Minibinder variants against an Arcobacteraceae sigma-70 region 4 protein

The starting design is a 90-residue minibinder that lays two helices against its target, an RNA polymerase sigma factor 70 region 4 type 2 domain-containing protein from Arcobacteraceae.

Starting design: NEEEMTPRQRAIARRIDRLERRLEVLYRRQDKVILPILAVVRIIRAGIGTMSGEELFRNLRILRRLQRRLRRISRVVERLEREVMRLRAQ

Target, possibly one domain of the full protein: MNFTNSIQKHITKLVGTLKSEEELQEVLKRKFTRKEYKTFIAFEEGKSIDEIKSIVRDDEETIQKHYQTAIKKLNQELFKRELIALSFE

Predicted starting complex, target first:
Amino acid sequence: MNFTNSIQKHITKLVGTLKSEEELQEVLKRKFTRKEYKTFIAFEEGKSIDEIKSIVRDDEETIQKHYQTAIKKLNQELFKRELIALSFE
Amino acid sequence: NEEEMTPRQRAIARRIDRLERRLEVLYRRQDKVILPILAVVRIIRAGIGTMSGEELFRNLRILRRLQRRLRRISRVVERLEREVMRLRAQ
Repeated sequence: MNFTNSIQKHITKLVGTLKSEEELQEVLKRKFTRKEYKTFIAFEEGKSIDEIKSIVRDDEETIQKHYQTAIKKLNQELFKRELIALSFE
Repeated sequence: NEEEMTPRQRAIARRIDRLERRLEVLYRRQDKVILPILAVVRIIRAGIGTMSGEELFRNLRILRRLQRRLRRISRVVERLEREVMRLRAQ
């Protein structure tokens, strides 16, 4: 899993440099619900819908909602600030 | 193994779920406050050579009020995030 690439491809406008892989993972684990996190990781790893349904234990509609919510969070201003290294405080 | 959760683990999971729902509401409230903050900052920056002292003071008071509101919400968010992480470690 490459958190930098996966996060960057979903952000519309990013100013600054992303944190380290470990720090990015920590932010996602903290800010995403457990289901959002599991869903996001599974989609980004290229798993099939059936595999994701088994991992998250939800139907396809709910899984898509988890994924879209995770992407929406990545684009929130305060969320993006959590992702940036050496961000202005 | 997710399918083999104990009753205690299920109770903890339900507690986490409730906290996560509260966090979702608070994240939306943060978003509602940060956007006006950015708008006010933009107004101040655009008008800093032409704005009257009274108008500047008024905008600074608005900004300060919004920043206080955001800090209050963020303190609650940080507390709940820590609690969720603590529960997940159990």

Along the binder's first helix, E20 meets target T33 and R34, E24 lies by target E36 and K73, and Y27 rests on target K31 and K73. Further on, binder Q30 touches target L78, while binder I34 and L38 cover target E77. From the second helix, E81 pairs with target R30 and K31, and R88 reaches the backbone of target K29.

All structures here are computational predictions, and every outcome comes from scoring the modelled interface rather than from measurement. Each trial makes one or more swaps in the binder and is compared with the running best, initially the starting design.

Trial 1 makes Y27→E, replacing the ring that rests on target K31 and K73. The swap is expected to reduce affinity sharply, and the variant cannot be placed reliably on the target. Although glutamate complements lysine in charge, this spot probably needs a broad surface against the lysines' hydrocarbon stems.

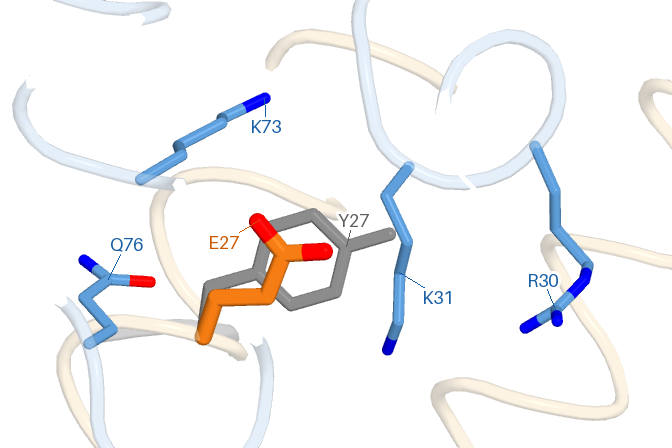
Y27→E overlaid on the earlier pose, with the old side chain gray, the new one orange, and target R30, K31, K73 and Q76 blue. Dashes in these pictures mark polar contacts in a single prediction; only those that persist from model to model count as bonds in the text.

Trial 2 combines E3→Y, in a loop with no lasting target contact, and E81→D, which shortens the acid that packs and forms salt bridges with target R30 and K31. The variant is a far poorer predicted binder. It has no dependable pose, and this trial alone cannot divide the blame.

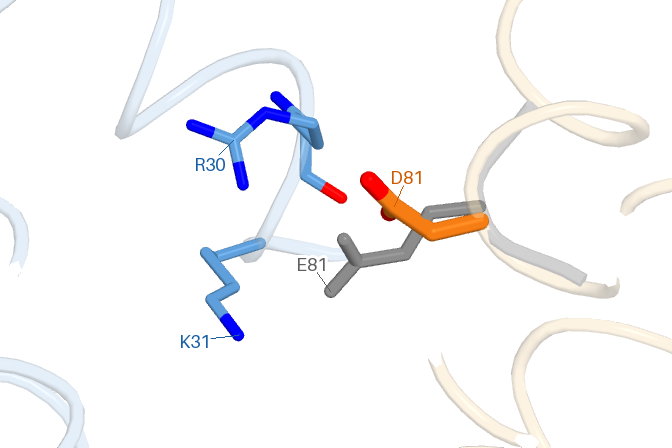
E81→D from the double variant, overlaid on the earlier pose beside target R30 and K31.

Trial 3 makes E81→D alone, at the same contact with target R30 and K31. The predicted effect is strongly negative, again without a reliable pose, so this swap suffices to account for the previous result. Aspartate keeps the charge but is one methylene shorter, which suggests that reach matters here.

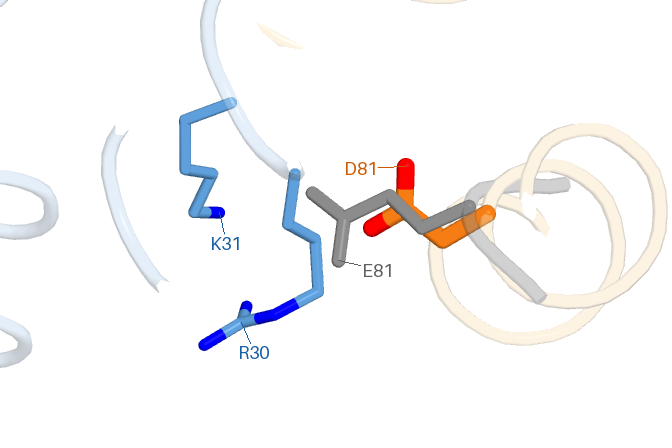
E81→D alone, overlaid on the earlier pose beside target R30 and K31.

Trial 4, L38→V, shortens a side chain lying against target E77. It comes out behind in the prediction. Valine holds no steady contact, probably because it falls short of E77, and new packing between binder M85 and target R30 does not make up the difference.

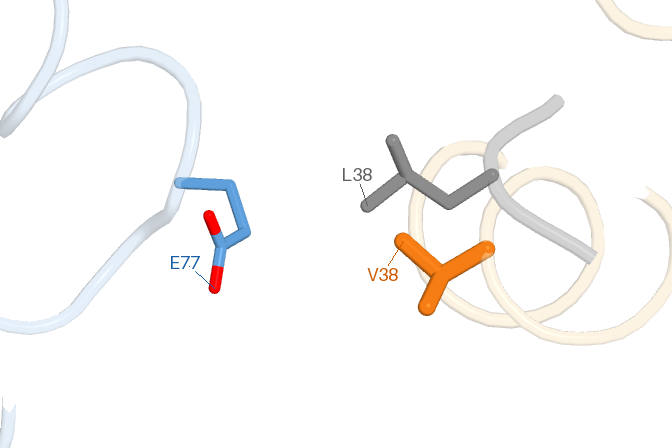
L38→V with target E77.

Trial 5 pairs E4→G, in a loop that does not engage the target, with L38→R, at the leucine touching target E77. The pair is predicted to be damaging. G4 stays out of contact, while R38 packs against E77 and adds a salt bridge to it. These contacts do not explain the loss, and neither swap is tested separately.

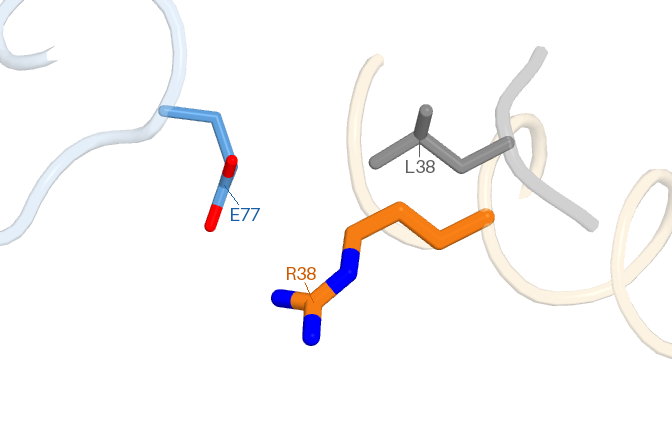
L38→R with target E77.

Trial 6, D31→E, lengthens an acid that only grazes target Q76 and E77. It is expected to enhance affinity and becomes the running best. The glutamate packs against Q76 and hydrogen-bonds to the backbone of E77. The extra methylene probably brings the carboxylate within reach of a backbone amide, which would explain how an acid can suit a spot beside another acid.

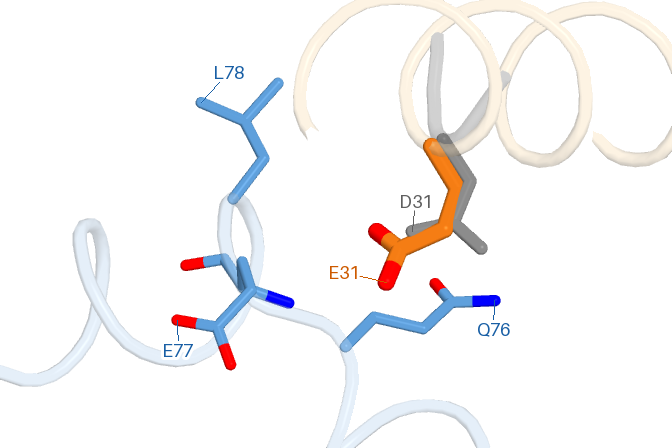
D31→E with target Q76, E77 and L78.

Trial 7, E24→N, replaces a glutamate that forms a salt bridge with target K73 and sits near the like charge of target E36. The variant is a better predicted binder, and N24 is carried forward. Asparagine hydrogen-bonds to both E36 and K73. A neutral amide can donate to the acid and accept from the lysine, so it likely relieves repulsion while keeping a hold on the site.

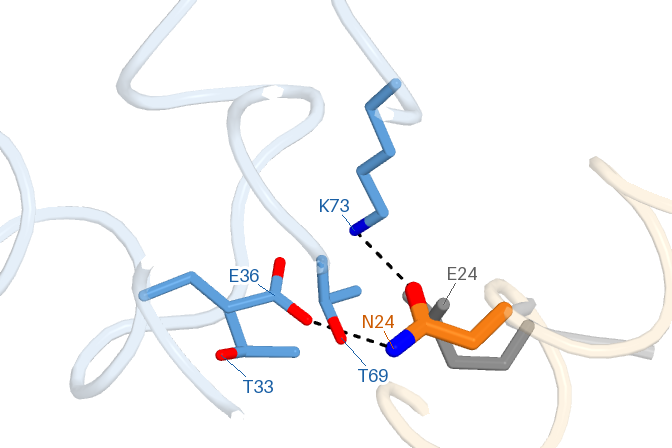
E24→N with target T33, E36, T69 and K73.

Trial 8, R88→E, reverses the charge of a residue that hydrogen-bonds to the backbone of target K29 and lies near the positive target R34. It comes out far behind in the prediction. E88 finds no stable partner, and the binder shifts on the target. Glutamate cannot donate to a backbone carbonyl, and that bond apparently matters more than the repulsion from R34.

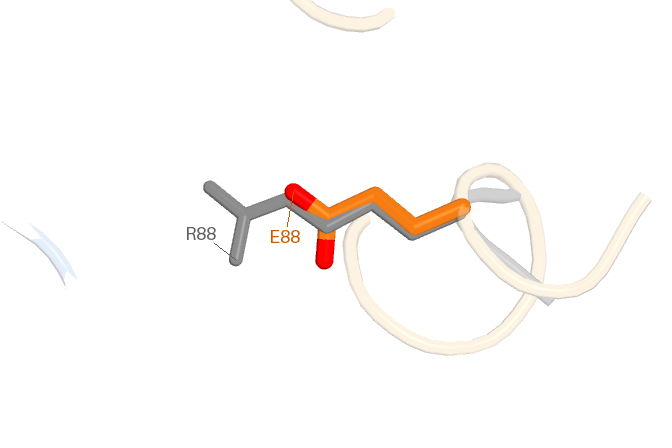
R88→E, with the old binder overlaid on the new pose and no target residue near enough to draw.

Trial 9 brings together A13→D, at a position with no regular contact, and I34→Y, where isoleucine now touches target E77 and L78. The predicted effect is positive, and both swaps join the running best. D13 forms a salt bridge with target R34, and Y34 lies against E77 and L78. Target R34 also gains packing from binder I16 and salt bridges from binder D17 and E20. The benefit may come from acids gathering around this arginine, from the larger ring, or from both.

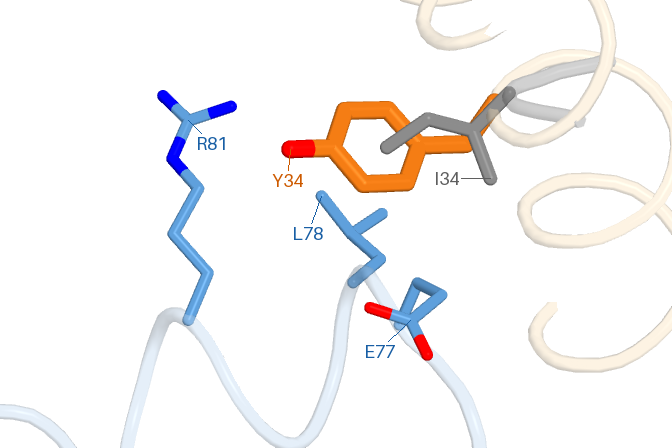
I34→Y with target E77, L78 and R81.

Trial 10, L70→F, enlarges a second-helix residue that just brushes target L78. The swap is predicted to be tolerated, without clear gain, and is not kept. Phenylalanine packs against L78, and binder E81 picks up packing with target K31, but the added contact seems to contribute little.

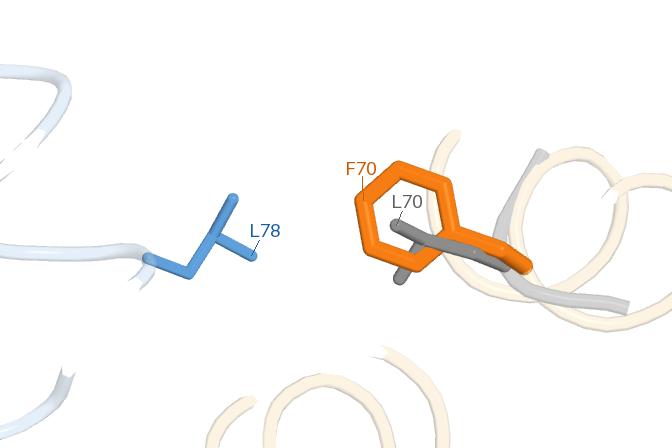
L70→F with target L78.

Trial 11, D17→N, removes the charge from a salt-bridge partner of target R34. Predicted affinity stays about the same, and D17 remains. Asparagine hydrogen-bonds to R34 instead. With binder D13 and E20 also serving that arginine, the charge at 17 is probably dispensable.

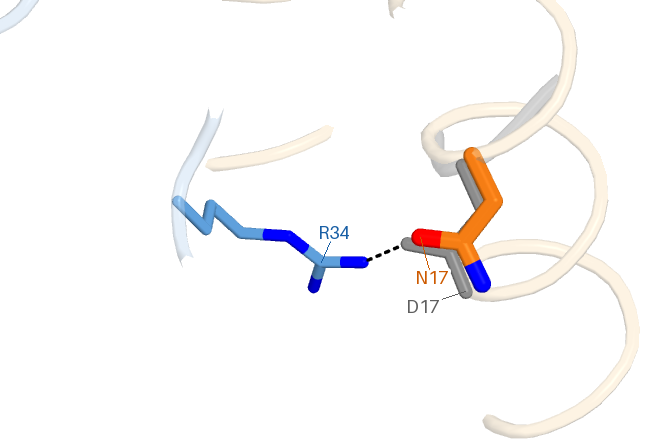
D17→N with target R34.

Trial 12, Q30→N, shortens the amide side chain resting on target L78. It comes out level in the prediction, so Q30 stays. Asparagine still packs against L78, suggesting that either length serves.

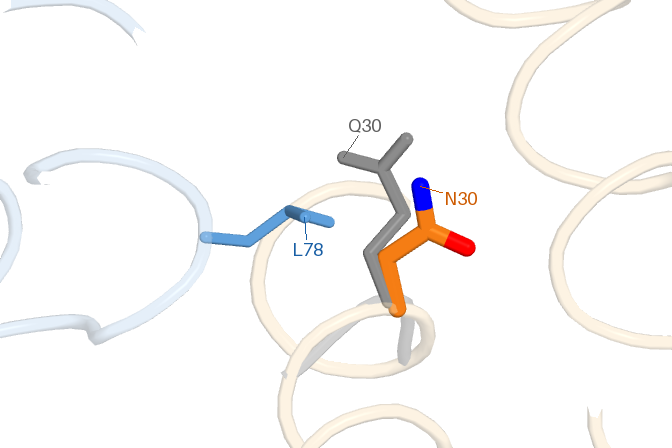
Q30→N with target L78.

Trial 13, M85→E, puts an acid where methionine skims target K29 and R30. The predicted effect is neutral, and the swap is left out. Despite the nearby positive charges, E85 makes no lasting contact. Binder E81 gains packing with target K31 while binder R88 loses a hydrogen bond that the running best makes to the backbone of target F32, changes that may offset each other.

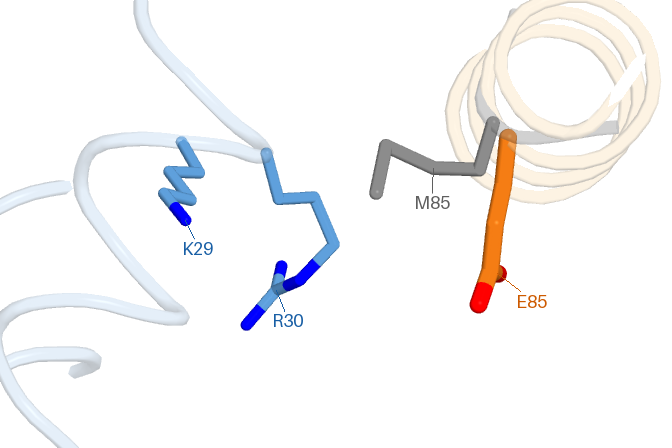
M85→E with target K29 and R30.

Trial 14, E20→K, replaces a glutamate that packs against target T33 and engages target R34 through both a backbone hydrogen bond and a salt bridge. The swap is predicted to be severely damaging. Lysine still touches T33 but hydrogen-bonds to the backbone of target K29, R30 and F32. Elsewhere, binder I16 parts from target R34, binder Y27 from target K73, and binder R88 from the backbone of target F32. The reversed charge probably unsettles the arrangement around R34, at a cost the new bonds cannot repay.

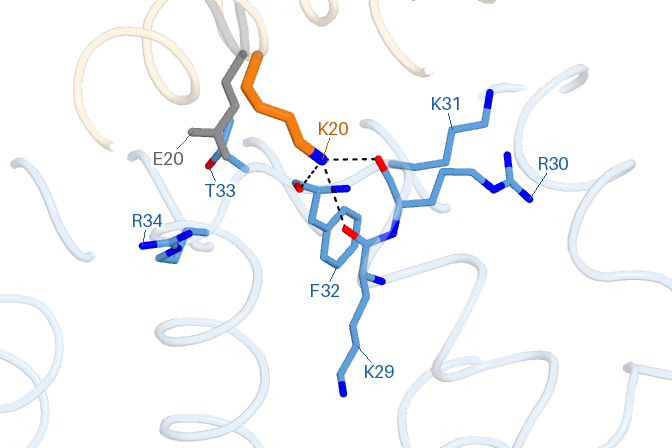
E20→K with target K29, R30, K31, F32, T33 and R34.

Trial 15, R28→D, reverses a charge in only glancing contact with target Q76. The variant is about as good a predicted binder as the running best, which keeps R28. Aspartate forms a salt bridge with target K72 and a hydrogen bond to Q76. At the edge of an interface, such bonds may do little more than replace those made with water.

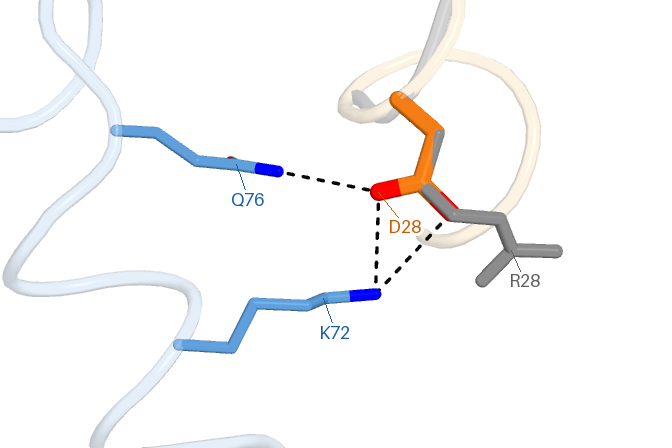
R28→D with target K72 and Q76.

Trial 16 makes E31→T and E81→W. In the running best, E31 packs against target Q76 and E77 and bonds to the backbone of target E77 and L78, while E81 lies on target R30 and forms salt bridges with it and target K31. Together the swaps are expected to reduce affinity greatly. Threonine scarcely reaches Q76, and tryptophan keeps only the packing with R30. Binder E20 also loses its salt bridge to target R34, and binder R88 its bond to target F32. Earlier trials favor glutamate at both positions, so both swaps may contribute.

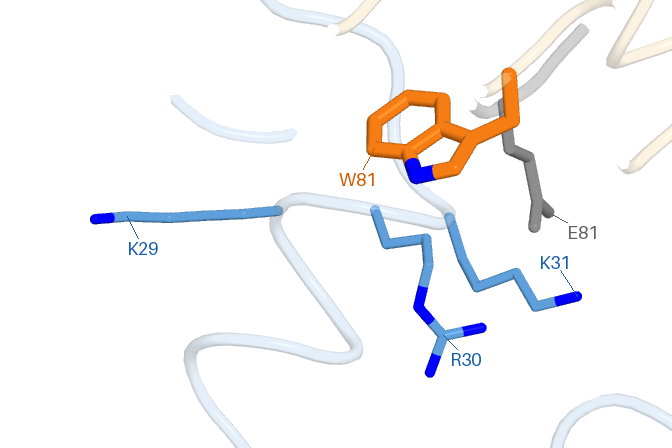
E81→W with target K29, R30 and K31.

Trial 17, R28→N, places a neutral amide where arginine grazes target Q76. Affinity is expected to be essentially unchanged, and the swap is not adopted. Asparagine hydrogen-bonds to Q76, but the similar results for arginine, aspartate and asparagine suggest that little depends on this position.

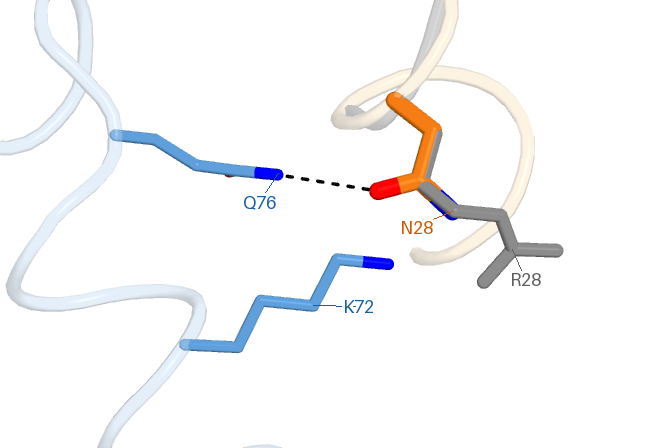
R28→N with target K72 and Q76.

The best design overall comes from trial 9. It carries A13→D, E24→N, D31→E and I34→Y, is a far better predicted binder than the start, and has a confidently modelled interface. In that model, binder L35 also touches target E77, and binder E2 packs and forms a salt bridge with target R57.

Final design: NEEEMTPRQRAIDRRIDRLERRLNVLYRRQEKVYLPILAVVRIIRAGIGTMSGEELFRNLRILRRLQRRLRRISRVVERLEREVMRLRAQ

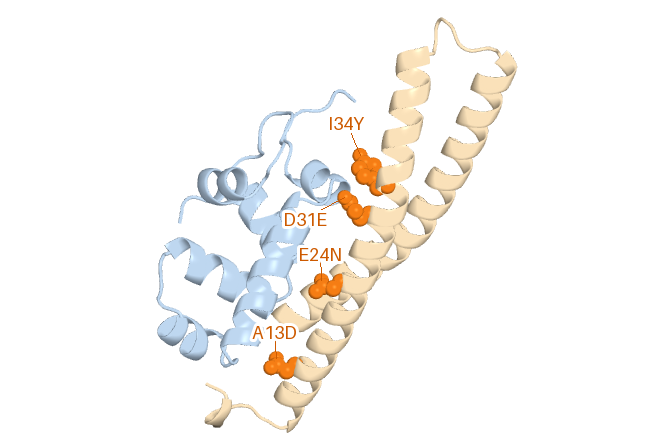
The final complex, with the target pale blue, the binder pale orange, and side chains that differ from the start as orange spheres.

Against the target's basic stretch from K29 to R34, the predictions favor well-placed acids on the binder: a full-length glutamate at 81 for target R30 and K31, and a glutamate at 20 for target R34, accompanied in the best design by D13 and D17. They do not favor acid everywhere, since binder position 27 does better with a tyrosine ring against the lysines, and 88 with an arginine that can donate to the backbone. Elsewhere they favor a neutral amide at 24 between target E36 and K73, and a glutamate at 31 that reaches the backbone of target E77 and L78. Bulky side chains cover that same patch, with leucine at binder position 38 and tyrosine at 34, though the tyrosine's own contribution is untested.

Binder positions 17, 28, 30, 70 and 85 accept the swaps tried with little predicted change, even where new contacts appear. The predictions argue against shortening the side chain at 38 or 81, reversing the charge at 20 or 88, and trading the ring at 27 for an acid.